Mutating a minibinder against a response regulator

The target is a response regulator from Actinomycetota, or possibly one domain of it: MKVLICDDESDIRLLYRTAFEQHGADVVVTKNGDECVQVAADDQPDMVILDLMMPIRDGFSTLAELHGRWPSTIVYIVSAFASPENFMRSRALGAKACYDKIDFLGRIPTLIESGTAA

The starting binder is a 63-residue miniprotein: SDEERLREIERILEKFEEPIQDVFRQALKELGDPKLILRIVRKMERMLDAFDRRNGRTPKKAQ

A model of the two together, with the target as the first chain:
Amino acid sequence: MKVLICDDESDIRLLYRTAFEQHGADVVVTKNGDECVQVAADDQPDMVILDLMMPIRDGFSTLAELHGRWPSTIVYIVSAFASPENFMRSRALGAKACYDKIDFLGRIPTLIESGTAA
Amino acid sequence: SDEERLREIERILEKFEEPIQDVFRQALKELGDPKLILRIVRKMERMLDAFDRRNGRTPKKAQ
């Protein structure tokens, strides 16, 4: 499974990469939305983990482009501010689901299993 | 000291679910940098506490 992580916080990139690799995923990390889209075009990942609150290009804009160009790629949104409004907007733009950043870290084993089964 | 940092890391990790604890322990093993890991653990603790306050939930406690 190829996983792309798009988050501007190096600590989050480290933790998510560690968790996904611990469960056998091939991981690429990026630090902004423009890099995220470029790597998705080059590598065609199975799954993208996308930070909603990135400073240069926000996660909503990045999500819209990912879903529009590669609608079969699974995109999970992660946010420190996982509000109902942000969940609804992300789902409308094509996100598979939205998680709090801390909660997501603990769900990675389950998501890898579900991704391979689905 | 690194031993003091390791004890503090383990103390804070008790607030998190076990899969999260496992990620931090693996990162510590791979990097061998208790100072860095402690900084990250404290940051994640603050995020967890802020999340619990926003949602009106009591933080996970010792039994």
């Amino acid at each position: 499974m190829k996983v792309l992580i798009c988050d501007d916080e190096s600590d989050i990139r480290l933790l998510y990469r560690t968790a996904f690799e611990q469960h056998g995923a091939d991981v690429v990390v990026t630090k902004n939305g423009d890099e995220c889209v470029q790597v998705a075009a080059d590598d065609q990942p199975d799954m993208v983990i996308l930070d909603l609150m990135m400073p240069i290009r926000d996660g909503f804009s990045t999500l819209a482009e990912l879903h529009g160009r590669w609608p079969s790629t699974i995109v999970y949104i992660v946010s420190a501010f996982a509000s109902p409004e942000n969940f609804m907007r992300s789902r409308a733009l094509g996100a598979k689901a939205c998680y709090d950043k801390i909660d997501f870290l603990g769900r990675i084993p389950t998501l890898i299993e579900s991704g391979t089964a689905a | 000291s690194d031993e003091e940092r390791l004890r503090e890391i383990e103390r804070i990790l008790e607030k998190f679910e076990e899969p999260i604890q496992d990620v931090f322990r693996q990162a510590l093993k791979e990097l061998g940098d208790p100072k860095l890991i402690l900084r990250i653990v404290r940051k994640m603790e603050r995020m967890l506490d802020a999340f619990d306050r926003r949602n009106g939930r009591t933080p996970k406690k010792a039994q």

All structures and binding effects here are predicted, not measured, and could be wrong.

Round 1 mutates the starting binder, the first baseline, with L31F, I40Q and R54H. The result is a large predicted loss. In the baseline, L31 on helix 2 rests against target L14, while on helix 3, I40 lies against target D11 and L15 and R54 hydrogen-bonds to the backbone of target A80. The variant cannot be placed reliably. A polar glutamine may suit L15 poorly, and histidine has less reach than arginine, but the effects cannot be separated.

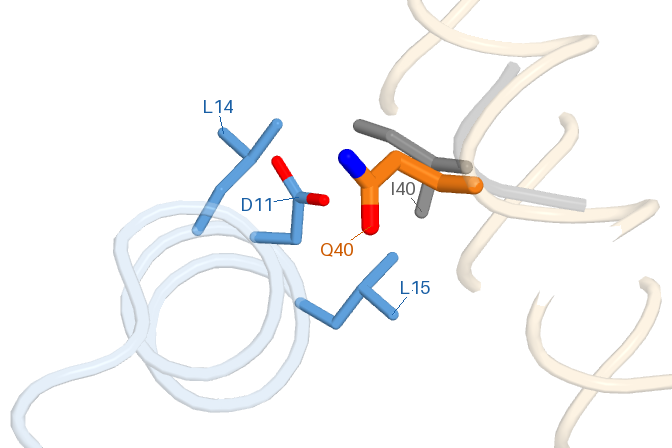
I40Q, overlaid on the baseline pose near target D11, L14 and L15, with the old side chain gray, the new one orange and target residues blue. These views use one predicted model apiece and draw its polar contacts as dashes; the text follows the consensus of the predictions, so the two can differ.

Round 2 tries F16N, P19A and I40Y, and computed binding goes down sharply. The binder's loop residue F16 normally touches target I102, and P19 on helix 2 sits against target G106. No trustworthy pose emerges for the variant. Asparagine gives up a nonpolar ring, alanine loses proline's rigidity, and tyrosine may be too bulky for the space I40 fills beside target L15.

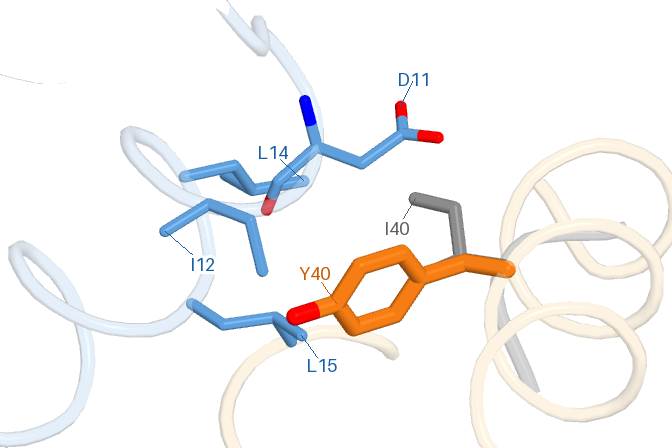
I40Y, overlaid on the baseline pose near target D11, I12, L14 and L15.

In round 3, V23A, Q26L and L31M together come out far behind in the prediction. All lie on binder helix 2, where V23 nestles among target L15, T18, A19 and L105, and Q26 meets target T18 and Q22. The variant's position is uncertain. Trimming valine to alanine plausibly leaves a gap in a mostly nonpolar patch, although the other mutations may share the cost.

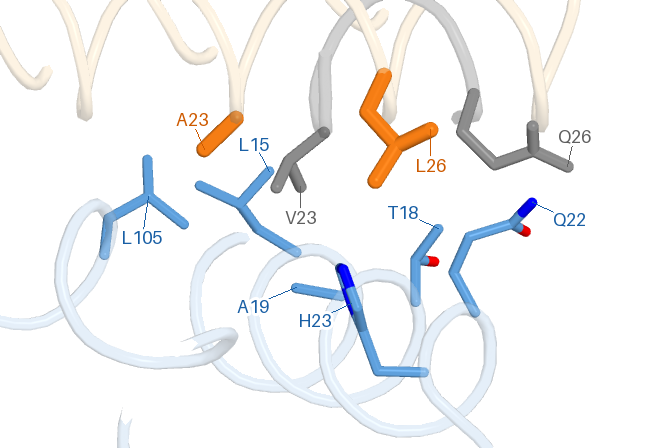
V23A and Q26L with target L15, T18, A19, Q22 and L105.

Round 4 combines E14T, F24I and M44Q, and predicted binding is greatly reduced. Binder E14, on helix 1, has no lasting contact with the target. F24, however, leans on target L15, and M44 reaches across target I12, L15 and I102. With no reliable pose to inspect, a reasonable inference is that this hydrophobic cluster is poorly served by a smaller residue at 24, a polar amide at 44, or both.

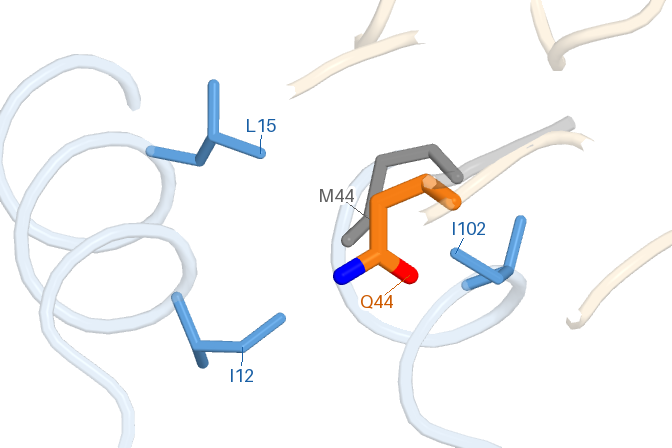
M44Q, overlaid on the baseline pose near target I12, L15 and I102.

Round 5 introduces E17P and M47R, a pair computed to be strongly unfavorable. M47, on binder helix 3, lies against target K101 and I102. Arginine keeps the I102 contact and forms a salt bridge with target E9, but brings its positive charge close to that of K101. Binder position 17 stays clear of the target, though proline could distort its loop. The contacts alone do not settle the cause.

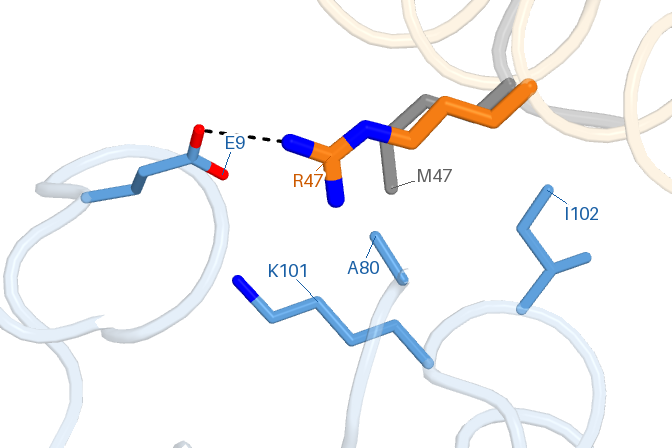
M47R with target E9, A80, K101 and I102.

With F16I, A27L and F51W, round 6 gives a predicted loss. Binder L27 now packs against target L14 and T18, and W51 adds a hydrogen bond to target D100, which F51 only rested on. But I16 lets go of target I102, binder L31 leaves target L14, and binder M44 leaves target I12 and L15. Binder E17 also comes near the like charge of target D103. The larger side chains may shift the binder, buying peripheral contacts at the expense of central ones.

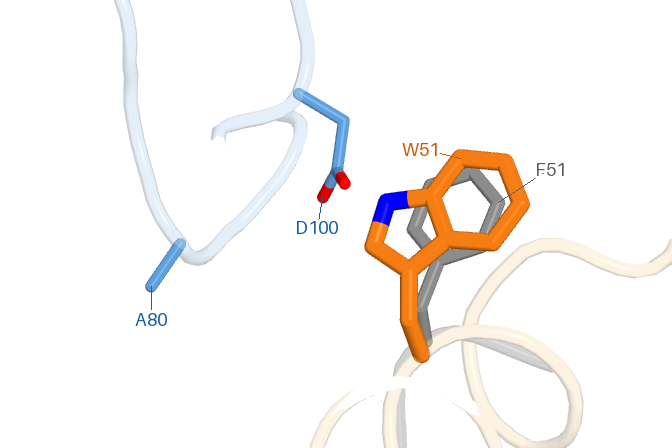
F51W with target A80 and D100.

Round 7 makes M44R and F51K, and computed binding falls steeply. The variant has no dependable placement. Arginine would put a charge where methionine meets target I12, L15 and I102, and burying a charge among such residues is usually costly. Lysine could in principle pair with target D100, but it gives up the broad face of F51. The starting design is still the baseline.

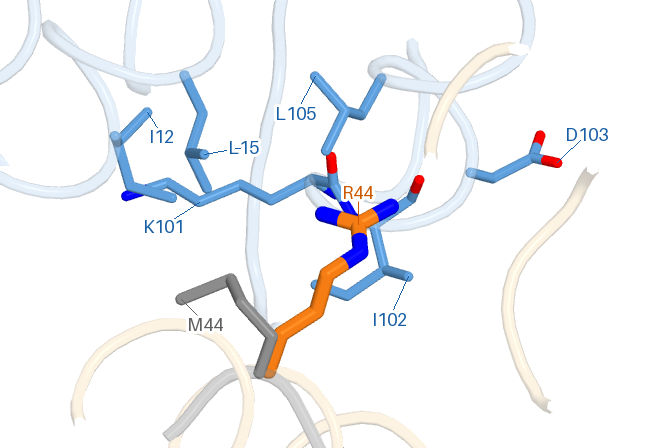
M44R, overlaid on the baseline pose near target I12, L15, I102 and L105.

Round 8 brings R5N, I12L and M47R, which come out ahead in the prediction and form the new baseline. Binder positions 5 and 12, on helix 1, make no persistent target contact. R47 trades methionine's packing on target K101 and I102 for a salt bridge with target E9, a plausible source of the gain, though helix 1 may contribute indirectly. Since M47R also appears in round 5, suspicion for that loss shifts toward E17P.

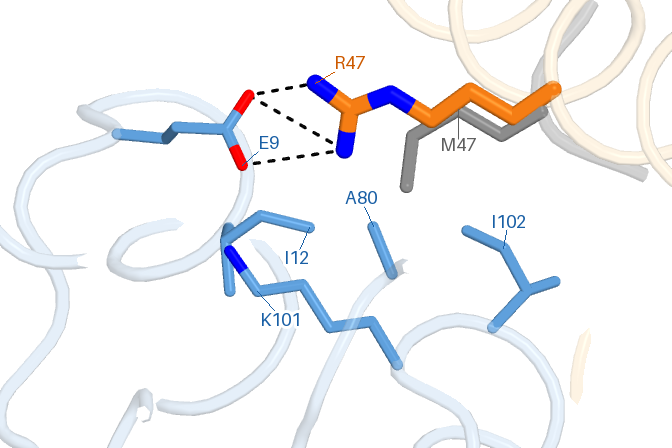
M47R with target E9, I12, A80, K101 and I102.

Round 9 tests E45A and L48Y, and predicted binding is essentially unchanged. Neither of these helix 3 residues holds a steady target contact in the baseline. A45 makes none either, while the longer Y48 reaches target I102. That contact may be worth little here, or removing the glutamate may offset it. The pair is not kept.

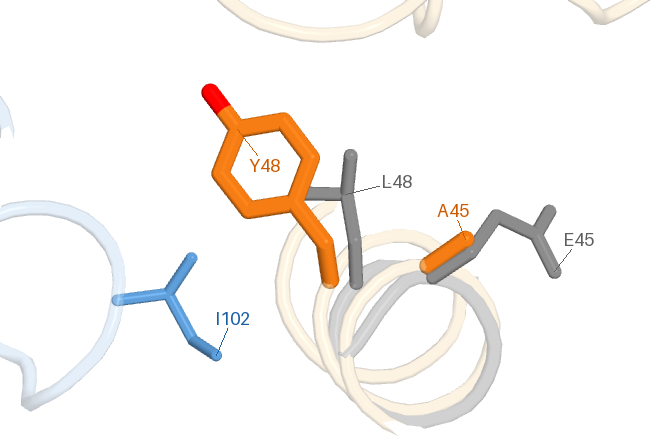
L48Y and E45A with target I102.

In round 10, L31E, D52L and A62P yield a predicted gain, and all are carried forward. Binder E31 lies against target L14 as leucine did, presumably through the nonpolar stem of its side chain. Position 52 on helix 3 and position 62 in the tail stay away from the target. The contacts do not explain the gain, which may arise within the binder itself.

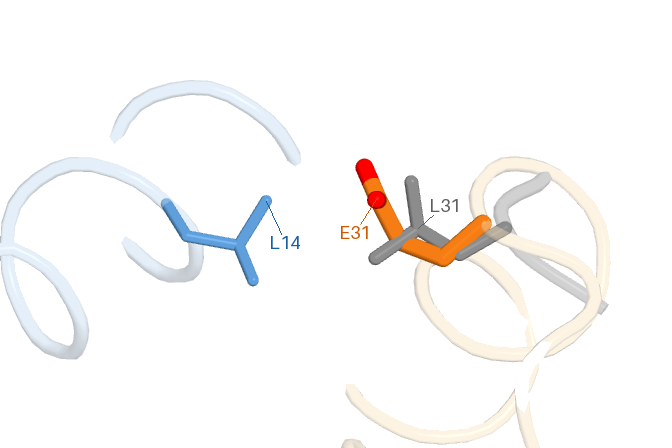
L31E with target L14.

Round 11 applies A27P, E31R and K43A, and the variant falls far behind in the prediction. Its pose is unreliable, and each mutation carries a hazard. Binder A27 only grazes target T18, but proline there could kink helix 2. E31R reverses the charge beside target L14, and K43A removes the lysine on helix 3 that forms a salt bridge with target D11.

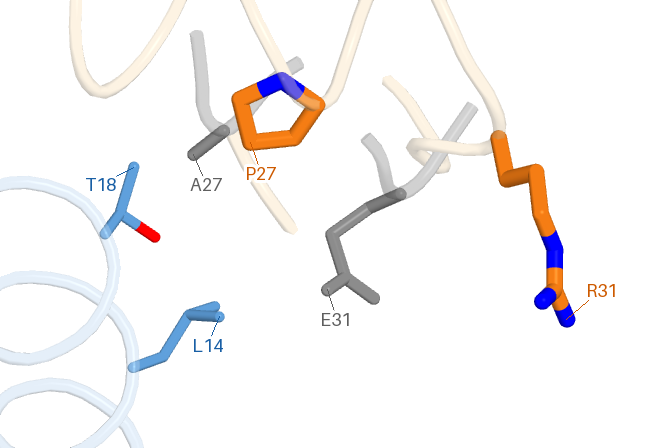
A27P and E31R, overlaid on the baseline pose near target L14 and T18.

Round 12 pairs E14T with L48Y. Predicted binding is improved, and this becomes the baseline. Where binder L48 just brushes target I102, the tyrosine ring covers both I102 and D103, although binder V23 slips off target L105. Binder T14 remains outside the interface. The wider coverage is an appealing explanation, but L48Y brings no net gain in round 9, so its value may depend on the accompanying residues.

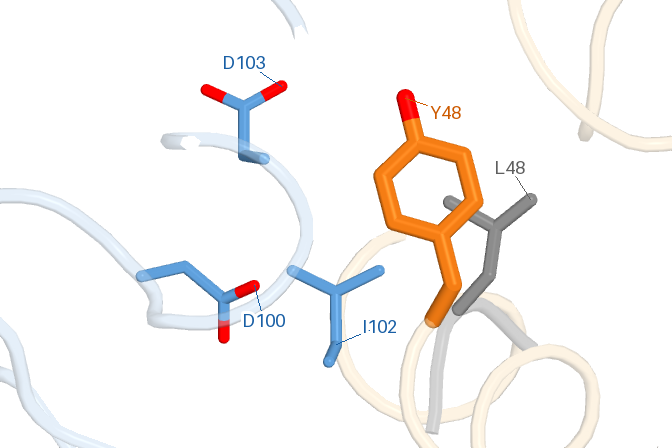
L48Y with target D100, I102 and D103.

For F16Y and E31M in round 13, computed binding drops a long way. Binder Y16 sits more firmly on target I102 than F16 does, and M31 still touches target L14. Binder Y48 gains contact with target D100 and a hydrogen bond to D103, while binder F51 loses its contact with D103. Little here accounts for so large a loss: added contacts need not mean better predicted binding.

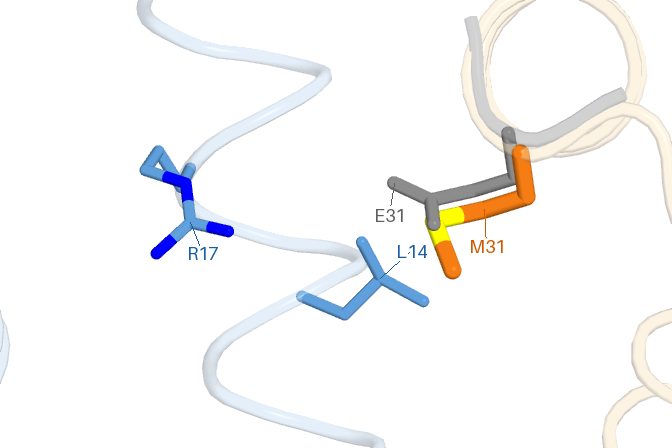
E31M with target L14 and R17.

Round 14, with F24L, K35A and R53L, is computed to be unfavorable. Binder positions 35 and 53 do not engage the target. L24 still meets target L15, but binder V23 loses L15 and binder M44 loses target I12. The phenylalanine ring may therefore brace its neighbors in a way the smaller leucine cannot, which would also fit F24I in round 4.

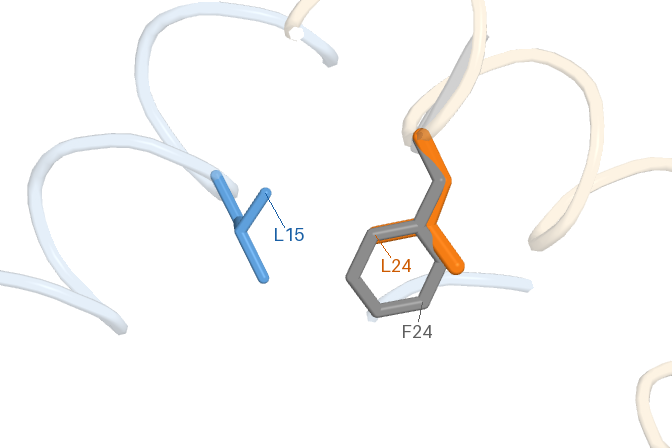
F24L with target L15.

Round 15 combines F24N, Y48K and R54M, for a large predicted loss. The variant cannot be positioned with confidence. It strips the aromatic rings from target L15 and from target I102 and D103. It also replaces binder R54, which in the baseline both hydrogen-bonds to the backbone of target A80 and lies against target F81. A methionine side chain cannot donate that bond.

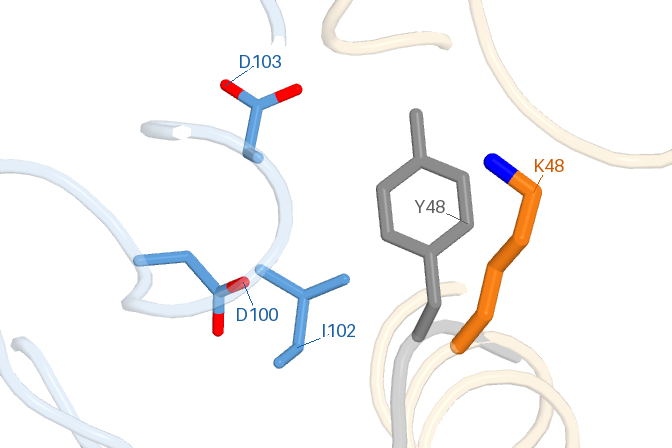
Y48K, overlaid on the baseline pose near target D100, I102 and D103.

In round 16, D22T, Q26Y and I40N leave predicted binding much reduced. Binder T22 loses a glancing contact with target Q22, and Y26 keeps Q22 but loses target T18. Binder Y48 also comes off target D103. New hydrogen bonds join binder N40 to the backbone of target D11 and binder E30 to target Q22, without rescuing the design. N40 still touches target L15, but a polar amide is probably a poorer partner for it than isoleucine.

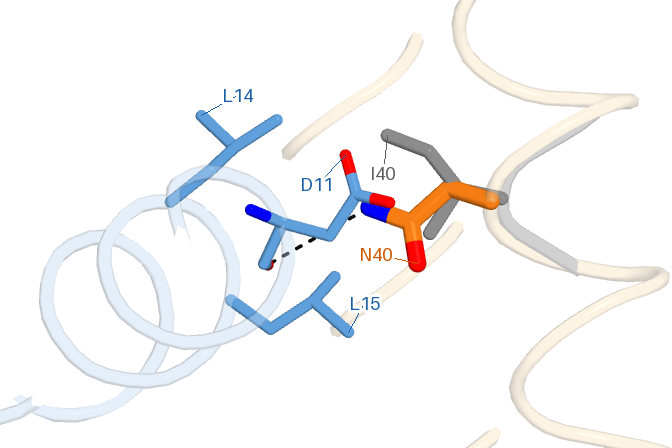
I40N with target D11, L14 and L15.

Round 17 tries E30T, E31Q and K43Y, and computed binding goes down. Binder T30 skims target T18 and Q31 rests on target L14, much as before. The clearest change is at binder position 43, where tyrosine hydrogen-bonds to target E9 in place of lysine's packing and salt bridge with target D11. Binder M44 now touches D11, but neutral contacts may not make up for the missing charge pair.

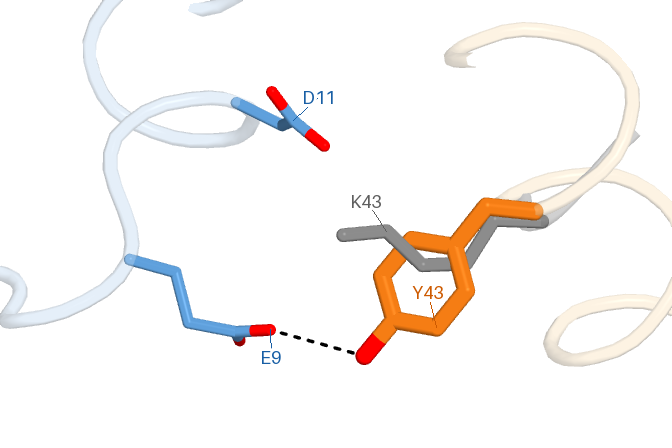
K43Y with target E9 and D11.

The best design overall is the round 12 baseline, carrying R5N, I12L, E14T, L31E, M47R, L48Y, D52L and A62P. It has a confidently modelled interface and a large predicted gain over the start: SDEENLREIERLLTKFEEPIQDVFRQALKEEGDPKLILRIVRKMERRYDAFLRRNGRTPKKPQ

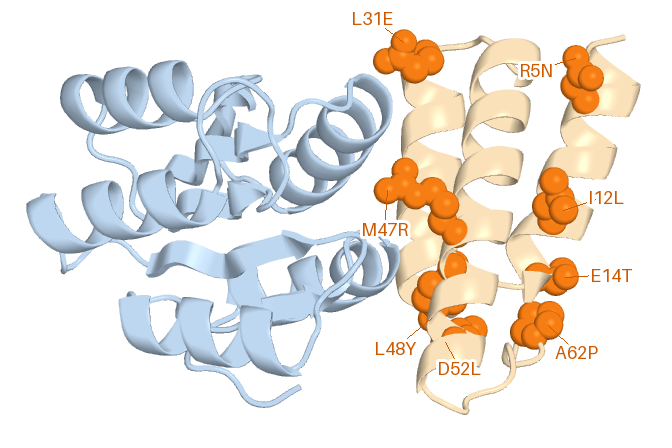
The whole final complex, with the target pale blue, the binder pale orange and side chains that differ from the start as orange spheres.

Although no mutation is tested alone, the predictions favor a binder whose helices 2 and 3 present a close-fitting hydrophobic center. Binder V23, F24, I40 and M44 surround target L15, with M44 also reaching target I12 and I102, while binder P19 and I20 cover target G106 and I20 meets target L105. Every variant that makes positions 23, 24, 40 or 44 smaller or more polar comes out behind.

Around that center, the predictions favor positive side chains facing the target's acids, binder K43 at D11 and R47 at E9. They also favor aromatic rings at binder positions 48 and 51 over target D100, I102 and D103, and arginine at 54 for the backbone of target A80. The other edge accepts polar residues, with binder Q26 at target T18 and Q22 and binder E31 at target L14. The changes to avoid, on these predictions, are charge or polarity in the hydrophobic center, loss of the lysine at 43, proline at 17 or 27, and extra bulk that wins a peripheral contact while loosening the packing on target L15.